# Side-chain replacements in a minibinder against a hemerythrin-like protein

The site on this hemerythrin-like domain-containing protein from Actinomycetes is a mostly helical surface where leucine, valine and alanine lie among charged and polar groups. A binder has to cover the nonpolar side chains while leaving the polar groups with either a partner or access to water.

Target sequence: MAVTVFSQLDKSLHEHLATLVRLASAGDDETAVELARSELPRLVAALRALLAEHSPDEHGRCPTCRSSRWSRRLPAPCRAYLGTQLALTVAAESPGRRKHLRSAV

Starting minibinder, 85 residues: SPTREDLLELLSQMGANIDNAEEALNNGDHKAAFTYIANAFLNALRFESNLAEFVEEHPDEVEELIEIHEREIERLEELIEKFLQ

A model of the two together, with the target as the first chain:
């Protein structure tokens, strides 16, 4: 169950990025720049989510690595993966409709 | 099961993609830079997936790997910001 959910999230992220690469490669340079302007902010948000999940807490520990000790029977998806998926999903939903919301990432 | 060498290979691939993206961006080749950036991000995702499994078997061996990964993520973030300017 948990392994299947993690695999689906991982596959979805890979397919999204592969699609972006295909679209950028198929166009001219101007098309790649336009695609980058719409999609790279989402990648920056995803990278910031990854960094936040690995930043030391107030005790100098990585929260992501610590959580694995609690759920040995049913490991939760890595928080970095969840944060990355959430950042990519939120950025894809109408930025104008959400521009007055604070970035949760 | 992922090994330490598997994780190091992903970090090496990520670093190479970042290096290539920097060169492409410096040459004004935005298509190549975009492709290398996306591939570096894929390397990072694959590393995180493998790391989660590796930590369960080798918890004492992860600190160095995480430090390298964090430095590469920071390099990639800076490169993306440069691209967006």
């Amino acid at each position: 169950m948990a392994v299947t959910v993690f695999s689906q999230l991982d596959k979805s992220l890979h397919e999204h990025l592969a699609t972006l690469v295909r679209l950028a490669s198929a166009g001219d340079d101007e098309t790649a720049v336009e695609l980058a302007r719409s999609e790279l902010p989402r990648l920056v948000a995803a990278l910031r989510a990854l960094l936040a999940e690995h930043s030391p807490d107030e005790h100098g520990r990585c929260p992501t690595c610590r959580s694995s000790r609690w759920s040995r029977r049913l490991p939760a998806p890595c928080r970095a993966y969840l944060g990355t998926q959430l950042a990519l999903t939120v950025a894809a939903e109408s930025p104008g409709r959400r521009k007055h919301l604070r970035s949760a990432v | 099961s992922p090994t330490r060498e598997d994780l190091l290979e992903l970090l090496s691939q990520m670093g190479a993609n970042i290096d290539n993206a920097e060169e492409a961006l410096n040459n004004g080749d935005h298509k190549a830079a975009f492709t290398y950036i996306a591939n570096a991000f894929l390397n990072a995702l694959r590393f995180e997936s493998n790391l989660a499994e590796f930590v369960e078997e080798h918890p004492d061996e992860v600190e160095e790997l995480i430090e390298i990964h964090e430095r590469e993520i920071e390099r990639l973030e800076e490169l993306i910001e440069k691209f967006l300017q």

All structures and binding outcomes described here were computed, not measured.

## 1. F41S

F41S, in binder helix 2, ranked about level with the starting design and was not kept. Phe41 had touched target Leu17, Leu43, Ala46, Leu47 and Thr84, whereas serine reached only Leu43. Binder His30 also lost its hydrogen bonds to target Asp29, while binder Asp29 no longer sat near that like charge. The contacts did not explain why losing so much packing cost so little.

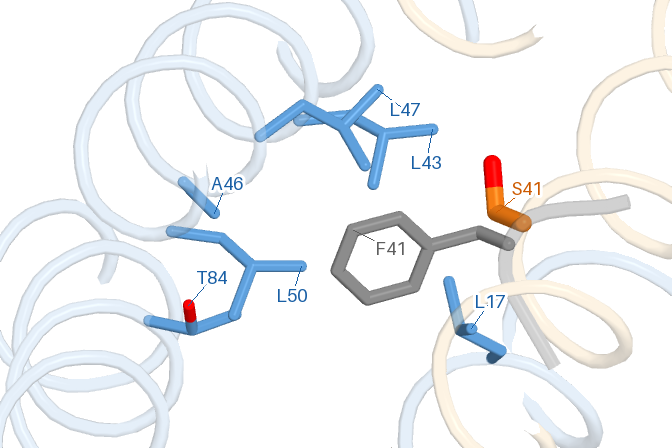
F41S, with the old side chain in gray, the new one in orange and target residues, including Leu17, Leu43 and Leu47, in blue. These views use one predicted model apiece and draw its polar contacts as dashes; the text counts only contacts that most of the models share.

## 2. I73L

Predicted affinity was essentially unchanged by I73L in helix 3. Leucine kept isoleucine's contacts with target Leu50 and Leu51 but not Leu47, and binder His30 lost its hydrogen bonds to target Asp29. The similar hydrophobic side chain seemed an adequate substitute, and Ile73 stayed.

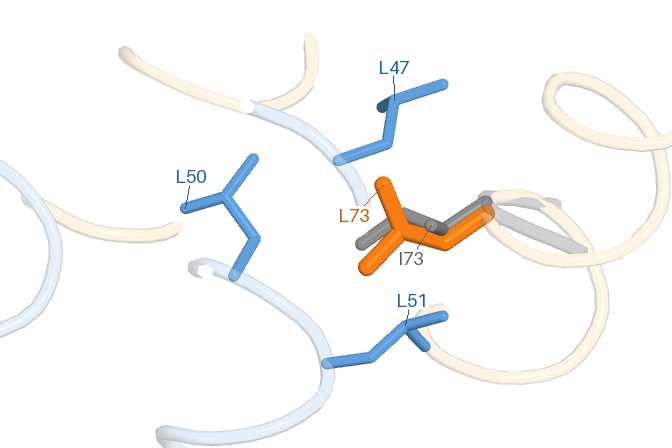
I73L beside target Leu47, Leu50 and Leu51.

## 3. H30F

H30F, in helix 2, scored alongside the starting design and was set aside. Histidine had hydrogen-bonded to target Asp29 and touched Val33, while phenylalanine only rested against Asp29. The binder shifted, gaining contacts with target Val44, Leu47 and Arg48 as its Lys31 lost a backbone hydrogen bond to Asp29 and contact with Ala32. These changes may have cancelled out.

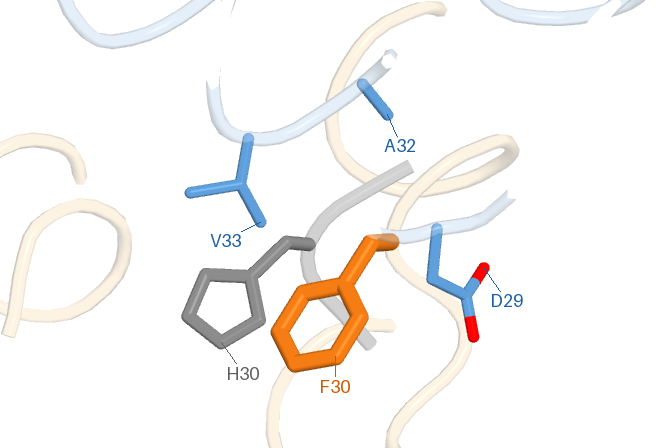
H30F with target Asp29, Ala32 and Val33.

## 4. K31L

K31L, in helix 2, came out far behind in the prediction and was dropped. Lys31 had hydrogen-bonded to the backbone of target Ser25 and Gly27 and lain against Asp28, Asp29 and Ala32. Leucine has no amino group to offer backbone carbonyls or acidic neighbours, which probably accounted for the decline. The variant could not be placed reliably on the target, so its contacts were unknown.

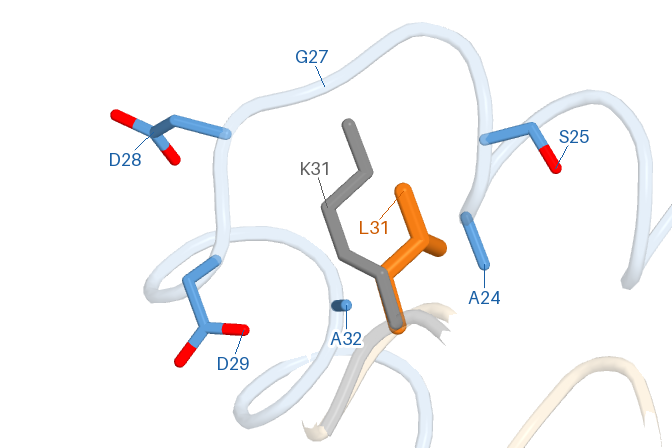
K31L, overlaid on the earlier design's position, near target Ser25, Gly27, Asp28 and Asp29.

## 5. A38L

Predicted affinity increased with A38L in helix 2. Alanine had only grazed target Val21, but leucine settled against both Leu20 and Val21. The longer side chain probably filled spare hydrophobic space, outweighing the loss of binder Phe34's contact with Leu20 and of a hydrogen bond from binder His30 to target Asp29. This variant became the best design so far.

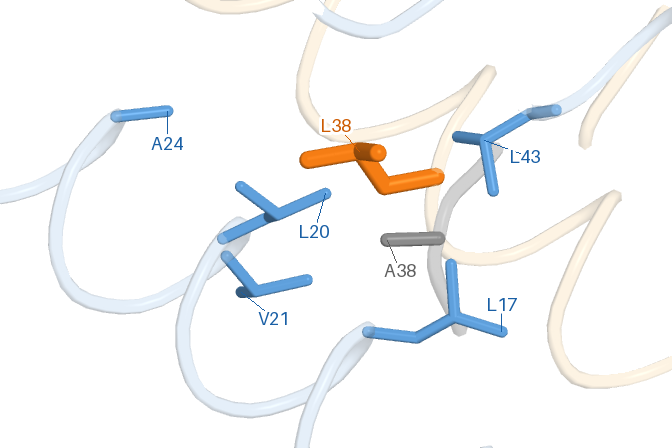
A38L among target Leu17, Leu20, Val21, Ala24 and Leu43.

## 6. I73Y

Added to A38L, I73Y made no appreciable difference to the ranking and was not retained. Ile73 now touched target Leu47 and Leu51, and tyrosine kept both while also reaching Arg48. There was apparently room for a ring, but no benefit from it.

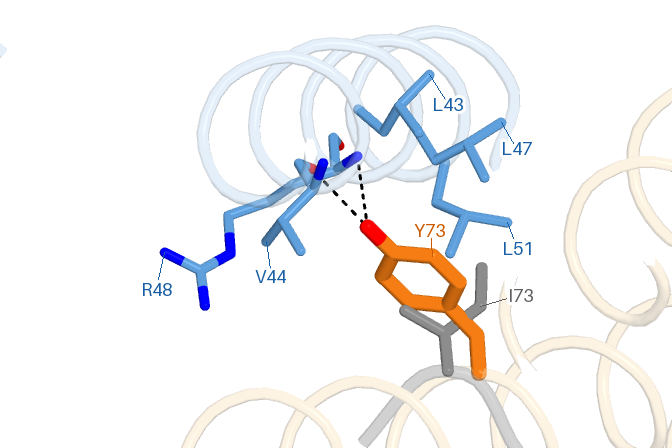
I73Y near target Leu47, Arg48 and Leu51.

## 7. F34Y

F34Y, in helix 2, roughly tied with the best design so far, so Phe34 stayed. Tyrosine preserved the contacts with target Ala24, Leu35, Ala36 and Leu40 and added Ala32, while binder His30 regained a hydrogen bond to target Asp29. The ring common to both residues probably did most of the work.

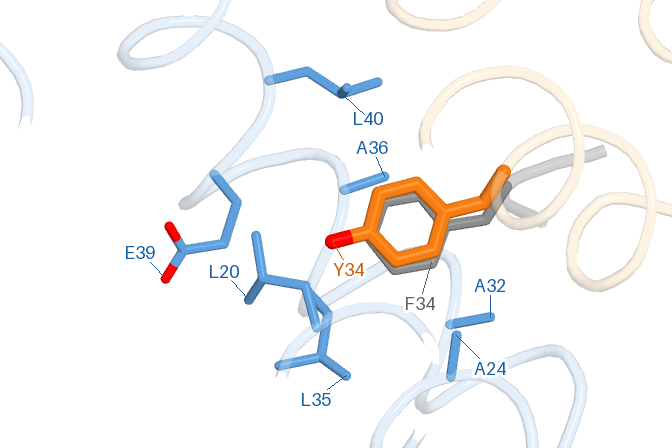
F34Y among target Ala24, Ala32, Leu35, Ala36 and Leu40.

## 8. I66W

With I66W in helix 3, predicted affinity held steady. Isoleucine and tryptophan each leaned on target His54, so the much larger indole found no additional partner. The replacement was not carried forward.

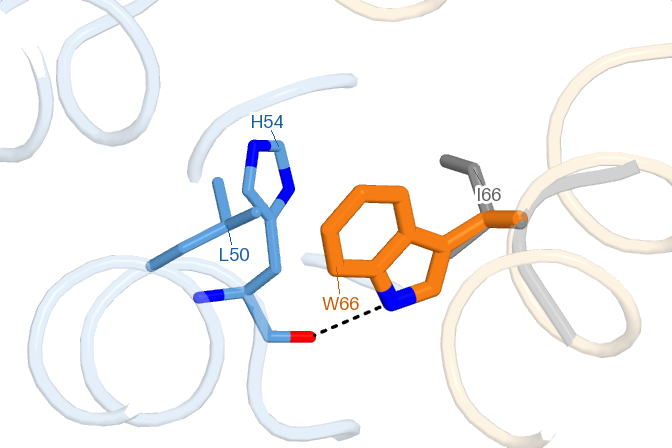
I66W near target Leu50 and His54, with the old binder superposed on the new placement.

## 9. I80L

I80L, in helix 3, scored far below the best design so far and was discarded. Isoleucine had rested on target Leu40 and Val44, while leucine touched Leu40 and Pro41. The two are isomers that differ in where they branch, so the penalty probably came from shape, with isoleucine better placed to cover Val44.

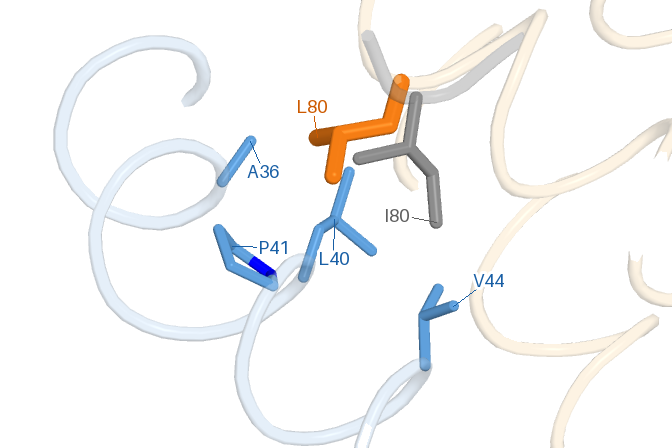
I80L with target Ala36, Leu40, Pro41 and Val44.

## 10. E77I

E77I, also in helix 3, came out ahead in the prediction. Glutamate had touched target Val44 and formed a salt bridge with Arg48. Isoleucine instead lay against Leu47 and Arg48. Taking a carboxylate out of water is costly, and nonpolar packing may have suited this partly hydrophobic spot better than the ion pair did. A38L+E77I became the best design so far.

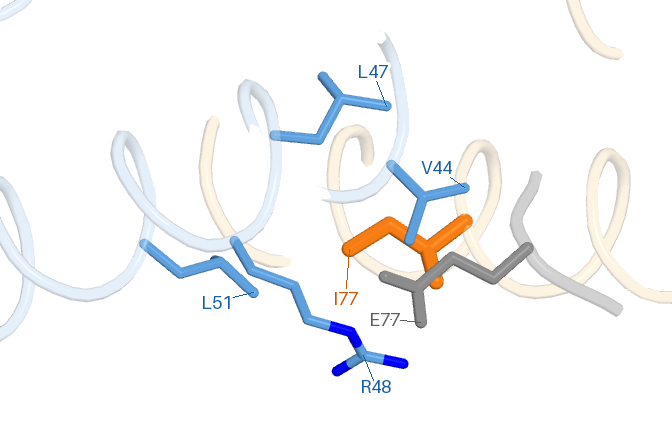
E77I beside target Val44, Leu47, Arg48 and Leu51.

## 11. L84Y

Predicted affinity was lower with L84Y, near the end of helix 3, so Leu84 stayed. Leucine had contacted target Arg37, Leu40 and Pro41, with a backbone hydrogen bond to Arg37. Tyrosine retained only Pro41, suggesting that its long, rigid ring could not sit where leucine had.

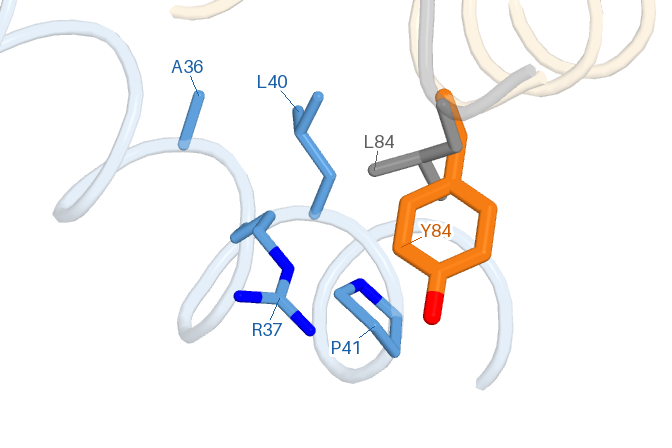
L84Y with target Ala36, Arg37, Leu40 and Pro41.

## 12. S49A

S49A, in helix 2, ranked much the same as the best design so far and was not adopted. By this stage Ser49 had no consistent partner on the target. Alanine touched target Phe6, and binder Lys31 picked up target Asp28, but these additions were apparently too minor to matter.

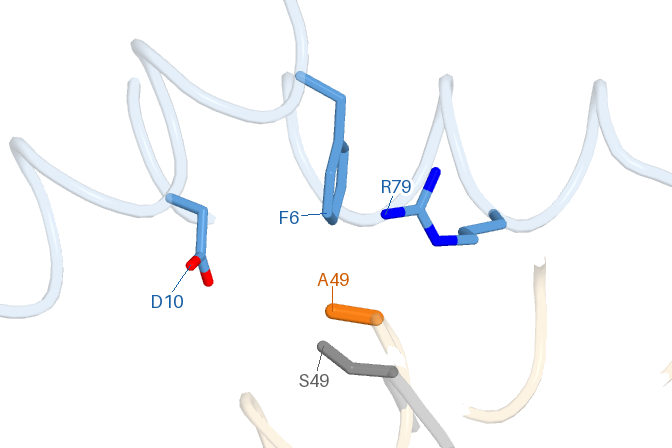
S49A near target Phe6, Asp10 and Arg79.

## 13. L51S

The ranking hardly moved with L51S in helix 2, and binder Leu51 was retained. It had only brushed target His54, and serine made no lasting contact. Binder Glu48 also lost its hydrogen bond and packing with His54, which suggested that this pairing contributed little.

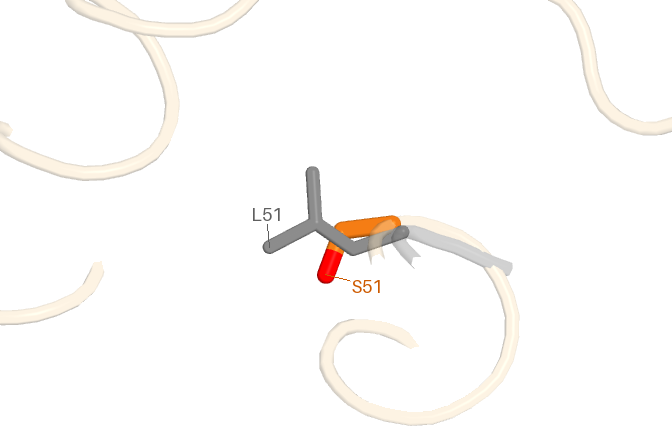
L51S, with the old binder superposed on the new placement and no target residue near enough to draw.

## 14. E81Q

E81Q, in helix 3, left predicted affinity about where it was, so Glu81 stayed. Its salt bridge with target Arg48 gave way to a glancing contact from neutral glutamine. The ion pair may have been worth little because water competes for both charges.

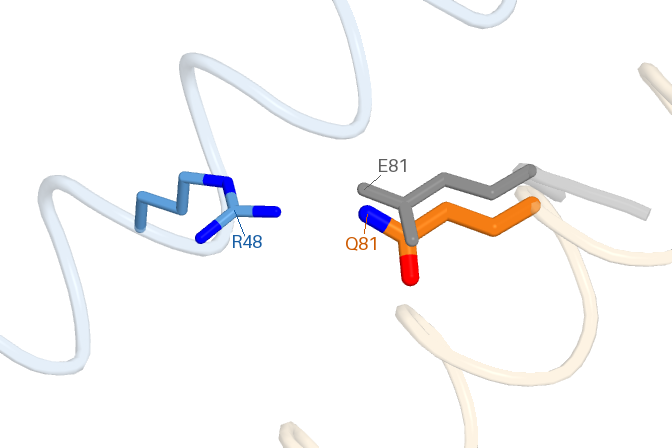
E81Q beside target Arg48.

## 15. T35I

T35I, in helix 2, scored above the best design so far. Threonine had only skimmed target Val21 and Ser25, whereas isoleucine sat against Ala24 and Ser25. It keeps threonine's β-branch but adds nonpolar reach, which probably closed a gap over these small residues. T35I+A38L+E77I was carried forward.

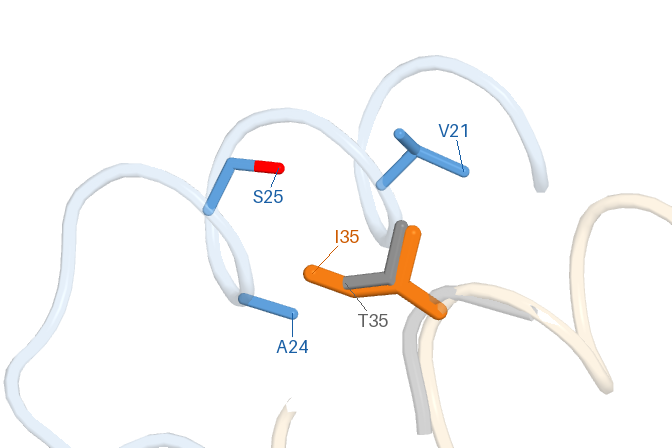
T35I with target Val21, Ala24 and Ser25.

## 16. H69Y

H69Y, in helix 3, came out about even in the prediction and was not kept. Tyrosine turned histidine's marginal contact with target His54 into a fuller one. As with I66W, a larger ring beside His54 brought no evident benefit.

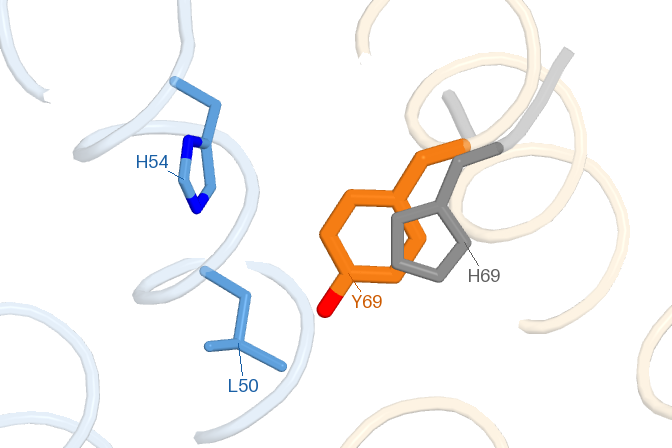
H69Y near target Leu50 and His54.

## 17. I73F

Predicted affinity decreased with I73F, and Ile73 was retained. Phenylalanine kept target Leu47 and Leu51 and added Leu50, while binder Phe41 lost target Ala46. These contacts did not clearly explain the result. Nor did ring size alone, since tyrosine had been tolerated here, although that was before the nearby E77I replacement.

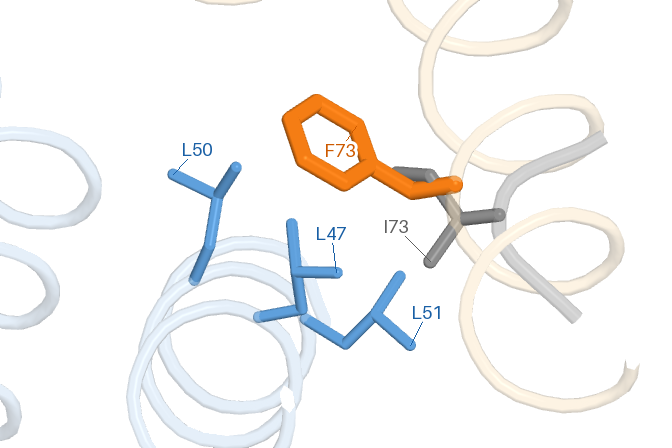
I73F beside target Leu47, Leu50 and Leu51.

## 18. I66T

I66T ranked on a par with the best design so far and was not adopted. Threonine touched target His54 just as isoleucine and tryptophan had, so this helix 3 position seemed fairly indifferent to size and polarity.

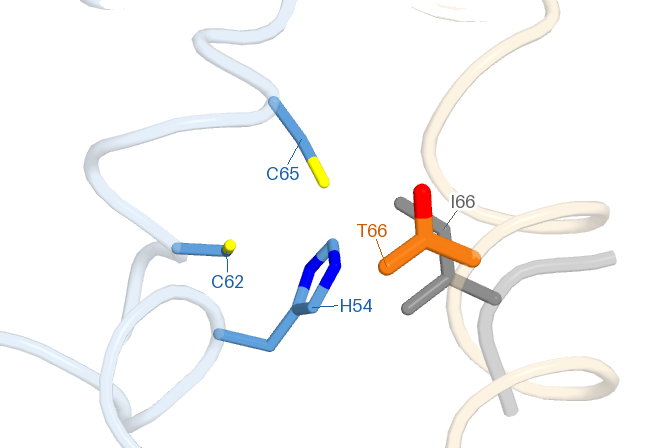
I66T with target His54, Cys62 and Cys65.

## The best design overall

T35I+A38L+E77I ranked far better than the starting design, and its interface was predicted with confidence.

Final sequence: SPTREDLLELLSQMGANIDNAEEALNNGDHKAAFIYILNAFLNALRFESNLAEFVEEHPDEVEELIEIHEREIERLIELIEKFLQ

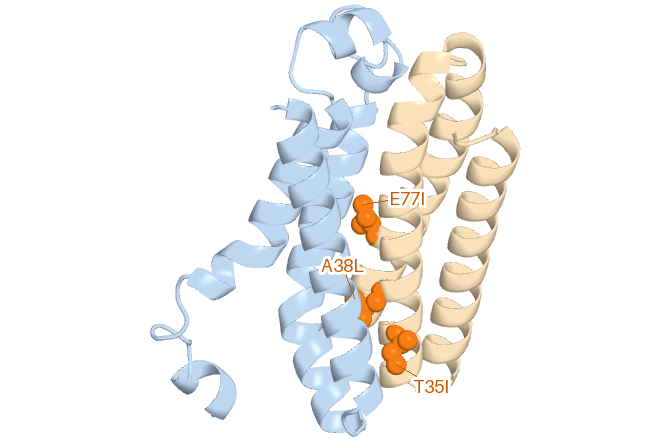
The final complex, with the target in pale blue, the binder in pale orange and the side chains that differ from the start as orange spheres.

## What this target wants from a binder

The predictions favored aliphatic side chains of suitable shape along binder helices 2 and 3. On helix 2, Ile35 and Leu38 covered target Leu20, Val21, Ala24 and Ser25. On helix 3, Ile77 met target Leu47 and Arg48, Ile80 covered Leu40 and Val44, and Leu84 lay against Arg37, Leu40 and Pro41. The polar residue most clearly favored was binder Lys31, hydrogen-bonded to the target backbone at Ser25 and Gly27.

Binder Phe34 and Phe41 made broad contacts, yet tyrosine at 34 and even serine at 41 were tolerated. Replacements at binder positions 30, 49, 51, 66, 69 and 81 also mattered little, so contacts alone were a poor guide to importance.

The predictions disfavored leucine at binder positions 31 and 80 most strongly, followed by tyrosine at 84 and phenylalanine at 73. Overall, they favored adding nonpolar reach beside the target's hydrophobic residues while preserving the lysine's hydrogen bonds and the branched side chains that already fitted.